A glutamate near the C-terminus of the target, an Rrf2 family transcriptional regulator from the Patescibacteria group, sits on a helix with hydrophobic residues close by. The binder, an antibody Fv, covers this patch and a neighbouring stretch rich in charged side chains. All structures and outcomes here are computed, and none comes from an experiment.

Target sequence: MKFSTKTTYGLRAMIKLAKNRGEDSVSLTTIAKDEKISAKYLERLFSKLKKNGLVTAEKGAAGGYRISREADKITVFDIIKSLEGKMTPFHCLDEDGKIYCAVKCDCGVVAVLGKVQAAVNETLKNIKLSELI

Starting design: VH: QVQLVESGGGVVQPGGSLRLSCAASGFTLIDNHMHWVRQVPGKGLEWVAIIKGPNAFTYYADSVQGRFTISRDNSKKTLFLRMNSLRAEDTAVYYCAKSEKEYNYLDYWGQGTLVTVSS VL: DIQMTQSPSTLSASVGDRVTITCRASQGISKYLAWYQQKPGKAPKLLIYKASTLQSGVPSRFSGSGSGTEFTLTITSLQPEDFATYYCQQDYDNGTFGQGTKVEIK

Predicted starting complex, target first:
């Protein structure tokens, strides 16, 4: 199983943001500089995070983003799902565990893959952003 | 009543090893950040190591990275610091401390245990 | 690491004086600064967190202010029990300390 740079850069950006505990906003320019991520790429990541309700944008000269709720109420699963879309790395299964392969998956294989997917998702749901700041 | 009690300090030779313990009571160990902070006698405070939250994420000061290991036993309500490859500059009083989740300010401290590294 | 610089290193004062201790961070830390008091042979005691919030049981003569990189601890009427060493600590991340300020009787 592999996560893209959306996952790693998104997690780094969210950890950076969460250090302000939602009390101050942080500009994308500041995050880009501090985390060495292009501002254009961060704009795309933060668009997804905002759409999924994990961050809020601030108006005015201060500009920037803050976390939408307390860090202990945001999971790593919430962040990764927002950025990756689907939380299934397996062709035969959707995120809900339904089979959609063209070949009938008789399976030991589907059972194994479903179990791995559930373990990964449960692990990520049990890690709060507050544990990383 | 929150209480933290360190033990395991003593005199050890350079290159030696020592394990410090911190008995914790009055709070849920895994719901907090647990810290080791040290103080060379007559000098200031230096953070050493942190173990965070239920998943036990660990962080170390550069001066101890690779030599020290923070850990805990939740069933015994005990925090540990395993110190290997000890040096003279590791001589200090070692404090166990806690902070609330998502914060790193230290609301409760133990009394400290002295570690002396000398030939 | 975020460097914390306190000033002064030592401060002489009399009972009843107003004293001010400053702490400067090497980068912005928002309001995530704590102040501690330590007496000889004792563990440090938390006084103030989030720059200006008093810990429970701390007398109101203690106050803190600042944000970003510049912070102050003020004692408005120094008492005999306040002669001690004071430390700032950033808690923005893993928690580096200033070098300390010893408040001594004049």
């Amino acid at each position: 199983m592999k996560f893209s740079t959306k996952t790693t850069y998104g997690l780094r950006a969210m950890i950076k943001l969460a250090k302000n505990r939602g009390e101050d906003s942080v500009s994308l320019t500041t995050i880009a500089k501090d985390e060495k991520i292009s501002a254009k790429y961060l704009e795309r990541l933060f668009s997804k995070l905002k759409k999924n309700g994990l961050v809020t944008a601030e108006k005015g000269a201060a500009g920037g983003y803050r976390i939408s709720r307390e860090a202990d109420k945001i999971t790593v699963f919430d962040i990764i799902k927002s950025l990756e879309g689907k939380m299934t790395p397996f062709h035969c299964l959707d995120e809900d565990g339904k089979i959609y392969c063209a070949v009938k998956c008789d399976c030991g294989v589907v059972a194994v893959l479903g179990k791995v997917q559930a373990a990964v998702n449960e692990t990520l749901k049990n890690i709060k952003l507050s544990e990383l700041i | 009543q929150v209480q933290l009690v360190e033990s395991g300090g003593g005199v050890v030779q350079p290159g030696g090893s020592l394990r410090l313990s911190c008995a914790a009571s009055g709070f849920t160990l895994i719901d907090n950040h647990m810290h080791w902070v040290r103080q060379v006698p007559g000098k200031g405070l230096e953070w050493v190591a942190i173990i965070k939250g239920p998943n036990a994420f660990t962080y170390y000061a550069d001066s101890v990275q690779g030599r020290f290991t923070i850990s805990r036993d939740n069933s015994k309500k005990t925090l540990f610091l395993r110190m290997n490859s000890l040096r003279a500059e590791d001589t200090a009083v070692y404090y166990c401390a806690k902070s609330e989740k998502e914060y790193n300010y230290l609301d409760y401290w133990g009394q400290g245990t002295l570690v002396t590294v000398s030939s | 690491d975020i460097q914390m610089t306190q000033s002064p290193s030592t401060l002489s004062a009399s009972v009843g004086d107003r004293v001010t201790i400053t702490c400067r961070a090497s980068q912005g830390i928002s309001k995530y600064l704590a102040w501690y008091q330590q007496k000889p042979g004792k563990a440090p005691k938390l006084l103030i967190y989030k720059a200006s919030t008093l810990q429970s049981g701390v007398p109101s003569r203690f106050s803190g202010s600042g944000s970003g990189t510049e912070f102050t601890l003020t004692i408005t009427s120094l008492q005999p029990e306040d002669f001690a060493t004071y430390y700032c600590q950033q808690d923005y991340d893993n928690g580096t300390f200033g070098q300390g300020t010893k408040v001594e009787i004049k």

HC and LC mark the binder's heavy and light chains, each numbered sequentially rather than by an antibody convention. Residues without either label belong to the target.

The first variant makes the replacement HC H33R in CDR-H1, where the histidine only grazes Ser130, Glu131 and Ile133. The change is predicted to stabilize the complex and becomes the running best. Arginine hydrogen-bonds to the backbone of Ser130 and Ile133, and its longer reach probably outweighs the cost of approaching the positive Arg21. Elsewhere, LC Asp93 gains a salt bridge to Lys19, while HC Glu102 loses its packing against Ile133.

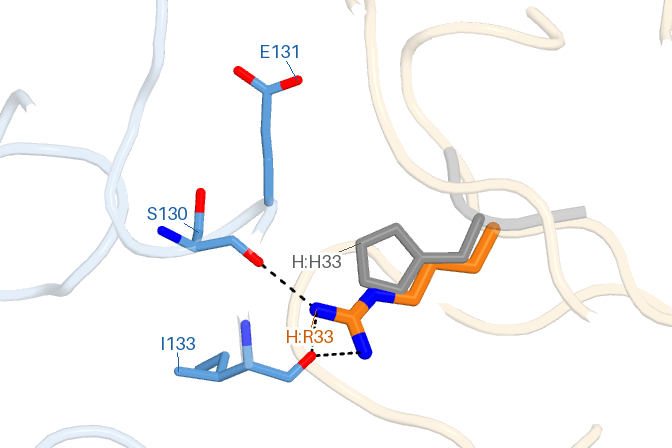
HC H33R beside Ser130, Glu131 and Ile133, with the old side chain gray, the new one orange and target residues blue. Throughout, dashed lines are the polar contacts of just the one model drawn; the text counts only contacts that most of the models share.

Next, HC Y59W is paired with HC E102L. The CDR-H2 tyrosine brushes Glu131 and Leu132, while the CDR-H3 glutamate rests on Ser130, lies near Asp72 and hydrogen-bonds to Arg21 through its backbone. Together they are predicted to stabilize the complex, and both are carried forward. Tryptophan remains marginal, and leucine keeps the Ser130 and Arg21 contacts. Relief of repulsion from Asp72 is a plausible reason, although neither replacement is tested alone.

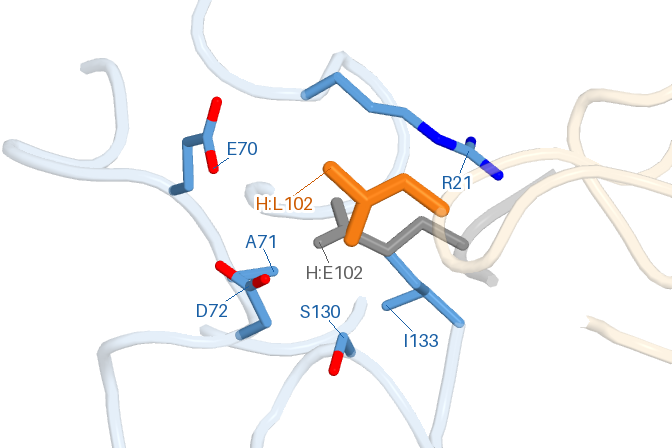
HC E102L with the target's Arg21, Glu70, Ala71, Asp72, Ser130 and Ile133.

HC G53H adds a side chain to a CDR-H2 glycine that scarcely meets Glu131. The prediction is a less stable complex, so glycine stays. Histidine engages Glu131 no further, and although HC Lys52 and HC Leu102 gain some packing, the contacts do not explain the result. The loop may need glycine's conformational freedom.

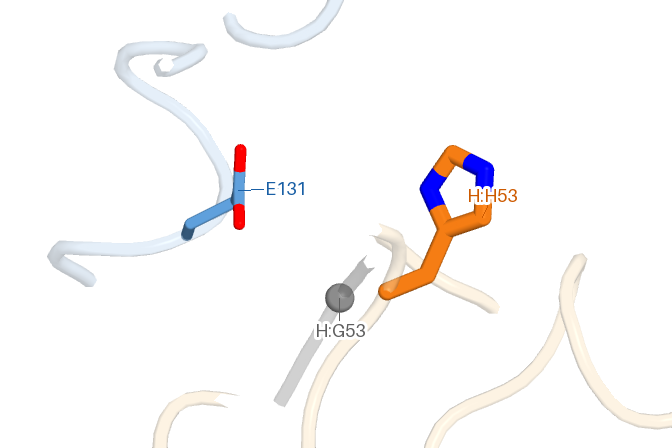
HC G53H next to the target's Glu131.

Another variant combines HC Y103E with LC D93N. In the running best, the CDR-H3 tyrosine lies against Arg21 and hydrogen-bonds to Glu23, and the CDR-L3 aspartate pairs with Lys19. This combination is predicted to destabilize the complex and is dropped. Glutamate trades the ring's contacts for a salt bridge to Arg21, while asparagine holds Lys19 by a hydrogen bond only. Either exchange could be responsible.

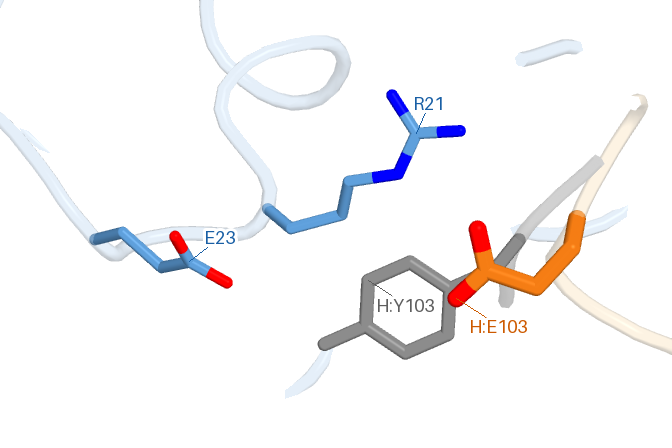
HC Y103E with the target's Arg21 and Glu23.

HC F57L alters the CDR-H2 phenylalanine that lies across Ile127, Glu131 and Leu132. Destabilization is predicted, and the running best stands. Leucine reaches only Glu131, suggesting that hydrophobic character is insufficient without the breadth of the ring.

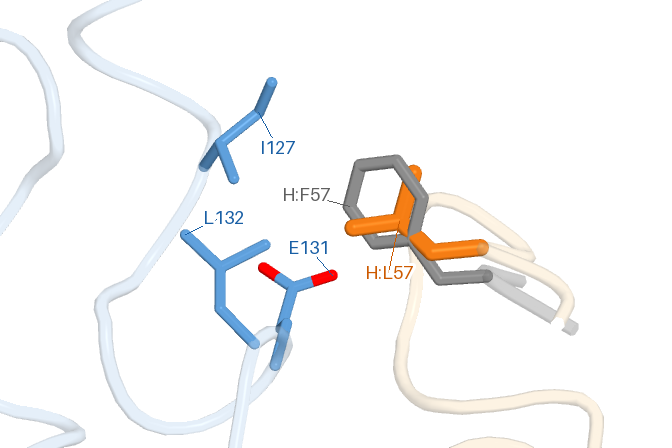
HC F57L with the target's Ile127, Glu131 and Leu132.

In the same loop, HC N55R replaces an asparagine that hydrogen-bonds to the Asn126 backbone and nestles against Glu131, bonding to it through both side chain and backbone. Arginine is predicted to destabilize the complex and is not kept. It preserves the backbone bonds, packs against Asn126 and Glu131, and forms a salt bridge with the latter, so the contacts offer no clear explanation. Confining a long, flexible side chain here may be costly.

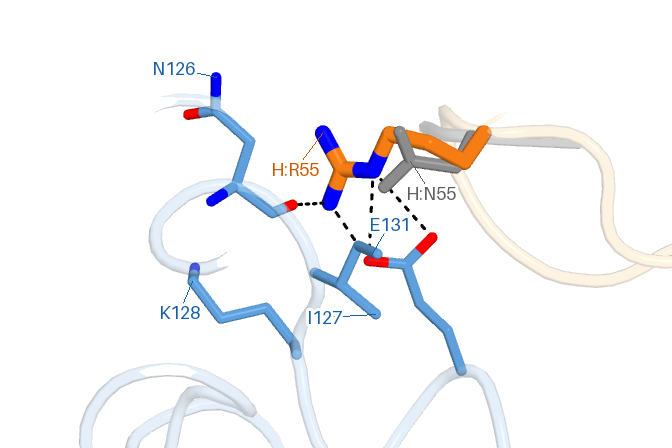
HC N55R among the target's Asn126, Ile127, Lys128 and Glu131.

HC N55L exchanges that same asparagine, with its bonds to Asn126 and Glu131, for a nonpolar residue of similar size. This variant is predicted to destabilize the complex greatly and is discarded. Leucine leans on Asn126 and Ile127 but makes none of the hydrogen bonds, probably leaving Glu131 short of polar partners. HC Pro54 also loses its packing against Glu131, and LC Asp93 its salt bridge to Lys19.

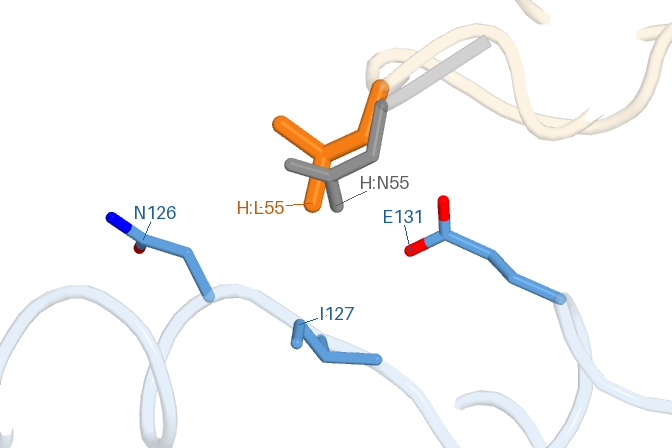
HC N55L with the target's Asn126, Ile127 and Glu131.

With HC F57H, a smaller, polar ring replaces the phenylalanine covering Ile127, Glu131 and Leu132. A large predicted destabilization follows, so phenylalanine remains. Histidine keeps only the Glu131 contact, and the backbone bond from HC Asn55 to Glu131 disappears. Aromaticity alone seems inadequate for this hydrophobic patch.

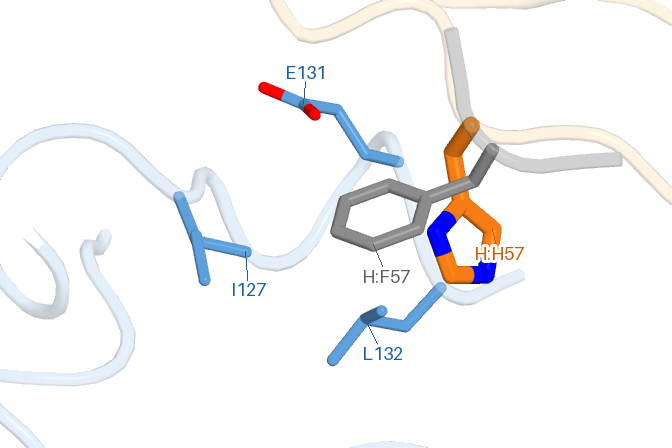
HC F57H beside the target's Ile127, Glu131 and Leu132.

In CDR-L1, LC Y32L replaces a tyrosine that sits against Asn20 and Arg21 and hydrogen-bonds to the Asn20 backbone. Leucine is predicted to stabilize the complex and joins the running best. It retains the packing without the hydrogen bond, and LC Lys31 loses its salt bridge to Glu23. However, HC Leu102 now meets Glu70 and Ala71, and the LC Asp91 backbone bonds to Arg21. The smaller side chain may let the neighbouring loops settle closer.

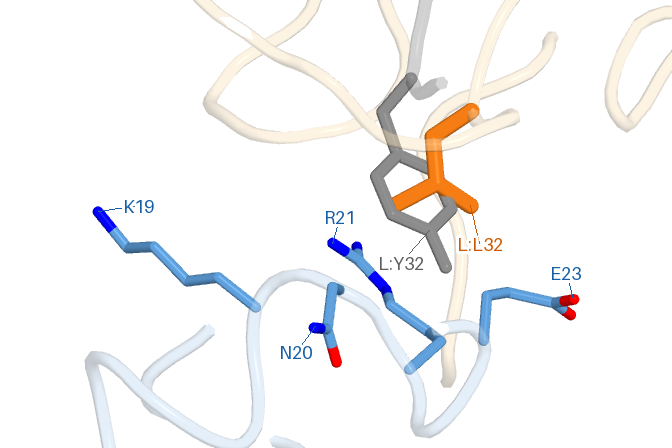
LC Y32L with the target's Lys19, Asn20, Arg21 and Glu23.

HC F57R puts a positive charge where phenylalanine contacts Ile127, Glu131 and Leu132. Compared with the running best, it is predicted to destabilize the complex and is set aside. Arginine lies against Glu131 without forming a salt bridge, and HC Asn55 loses its backbone bond to that residue. Uncovering Ile127 and Leu132 is again the likely cost.

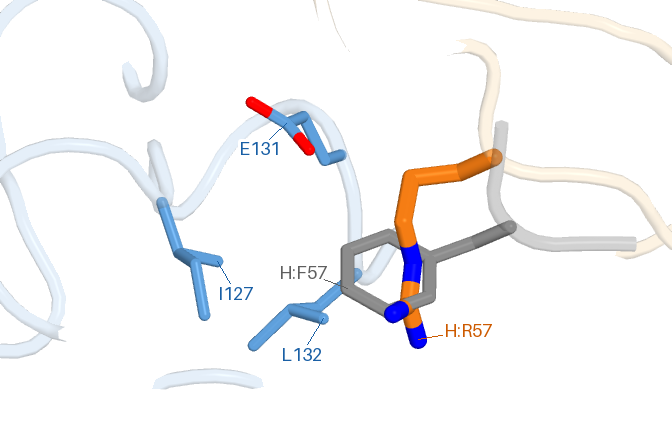
HC F57R near the target's Ile127, Glu131 and Leu132.

HC N55S shortens the residue that bonds to Glu131 and the Asn126 backbone. Predicted stability is essentially unchanged, and asparagine is retained. Serine gives up the Asn126 bond and the packing, yet still holds Glu131 through side chain and backbone. A compact hydrogen-bonding partner for Glu131 therefore appears to be what matters.

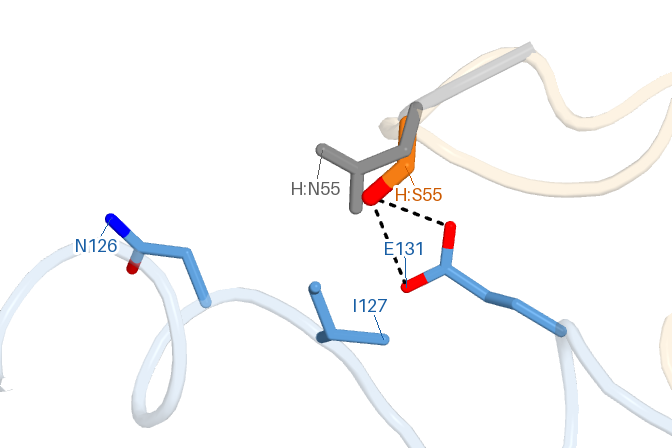
HC N55S beside the target's Asn126, Ile127 and Glu131.

HC N55P places a cyclic residue at the same link to Asn126 and Glu131. Proline is predicted to destabilize the complex and is not adopted. It rests on Ile127 and, having neither a backbone NH nor a polar side chain, cannot donate a hydrogen bond to Glu131. That probably contributes, as may the loss of the salt bridge between HC Lys101 and Asp72.

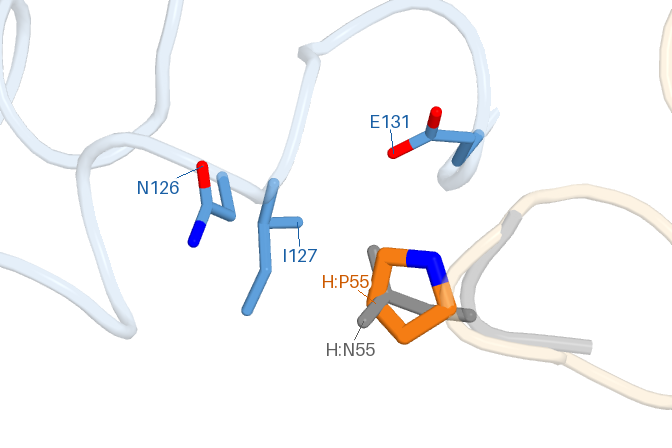
HC N55P near the target's Asn126, Ile127 and Glu131.

HC L102G and HC N104R come together in CDR-H3. The leucine contacts Glu70, Ala71, Asp72 and Ser130 and bonds to Arg21 through its backbone, while the asparagine only skims Arg21. The pair is predicted to destabilize the complex severely, and neither is kept. Glycine preserves the backbone bond but none of the packing, arginine brings its charge near Arg21, and HC Lys101 loses its salt bridge. Lost packing and repulsion are both plausible causes, which this variant cannot separate.

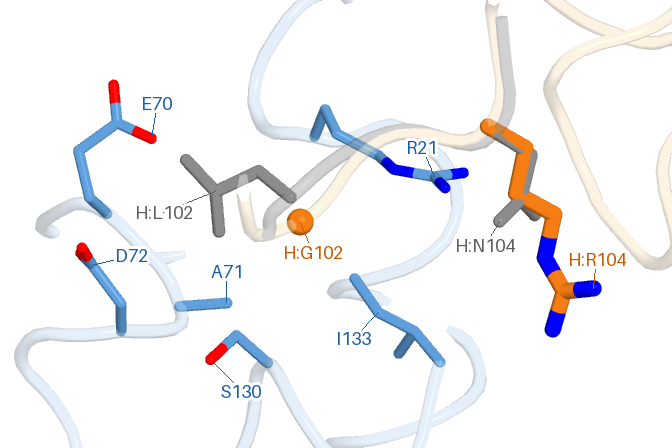
HC L102G and HC N104R with the target's Arg21, Glu70, Ala71, Asp72 and Ser130.

HC F57K substitutes lysine for the ring spanning Ile127, Glu131 and Leu132. The predicted destabilization is large, leaving the running best in place. Lysine hardly reaches even Glu131, and the HC Asn55 backbone bond to it is lost again. New contacts from HC Lys52 and HC Trp59 apparently cannot compensate for the vacated hydrophobic surface.

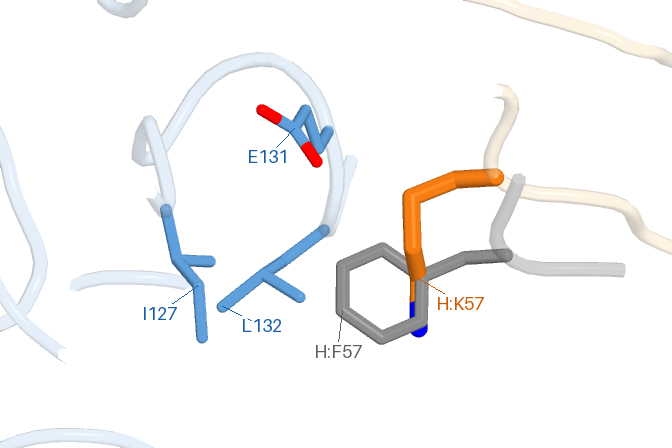
HC F57K with the target's Ile127, Glu131 and Leu132.

HC K101N replaces the CDR-H3 lysine that lies against Asp72 and forms a salt bridge with it. The complex is predicted to be about as stable as before, and lysine stays. Asparagine makes only glancing contact with Asp72 and Ser130, so the salt bridge seems to add little, perhaps because desolvating its charges offsets their attraction.

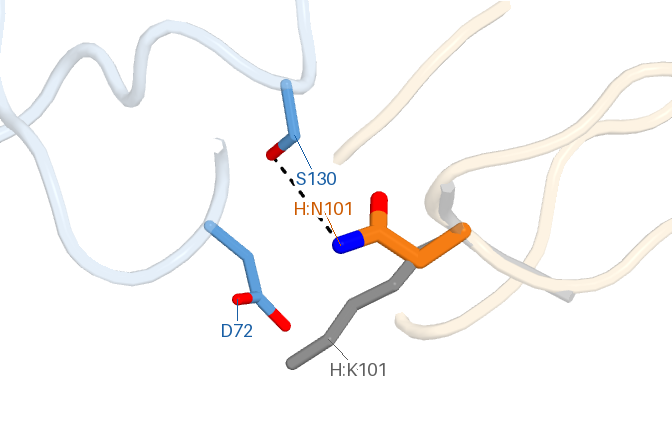
HC K101N beside the target's Asp72 and Ser130.

The best design overall carries HC H33R, HC Y59W, HC E102L and LC Y32L. It is predicted to form a far more stable complex than the starting design, and its interface is modelled with confidence.

Final design: VH: QVQLVESGGGVVQPGGSLRLSCAASGFTLIDNRMHWVRQVPGKGLEWVAIIKGPNAFTWYADSVQGRFTISRDNSKKTLFLRMNSLRAEDTAVYYCAKSEKLYNYLDYWGQGTLVTVSS VL: DIQMTQSPSTLSASVGDRVTITCRASQGISKLLAWYQQKPGKAPKLLIYKASTLQSGVPSRFSGSGSGTEFTLTITSLQPEDFATYYCQQDYDNGTFGQGTKVEIK

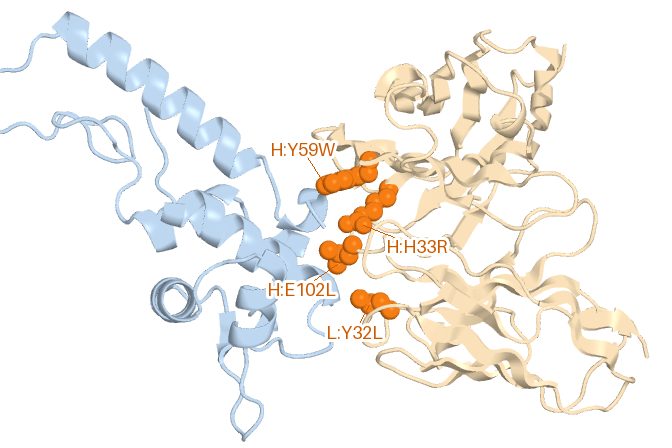
The whole final complex, with the target pale blue, the binder pale orange and side chains that differ from the start as orange spheres.

The predictions favor a binder that holds the target's C-terminal end with phenylalanine at HC 57 across Ile127 and Leu132, a small polar asparagine or serine at HC 55 bonding to Glu131, and arginine at HC 33 reaching the backbone of Ser130 and Ile133. They also favor leucine at LC 32 against Asn20 and Arg21, and glycine over histidine at HC 53. Leucine at HC 102, tryptophan at HC 59, tyrosine at HC 103 and aspartate at LC 93 have support only from paired replacements, while the charge at HC 101 looks dispensable. The choices to avoid are long or nonpolar residues at HC 55, smaller or charged ones at HC 57, and possibly a positive charge at HC 104. Despite the site's many charges, adding an opposite charge is no dependable route to better predicted binding.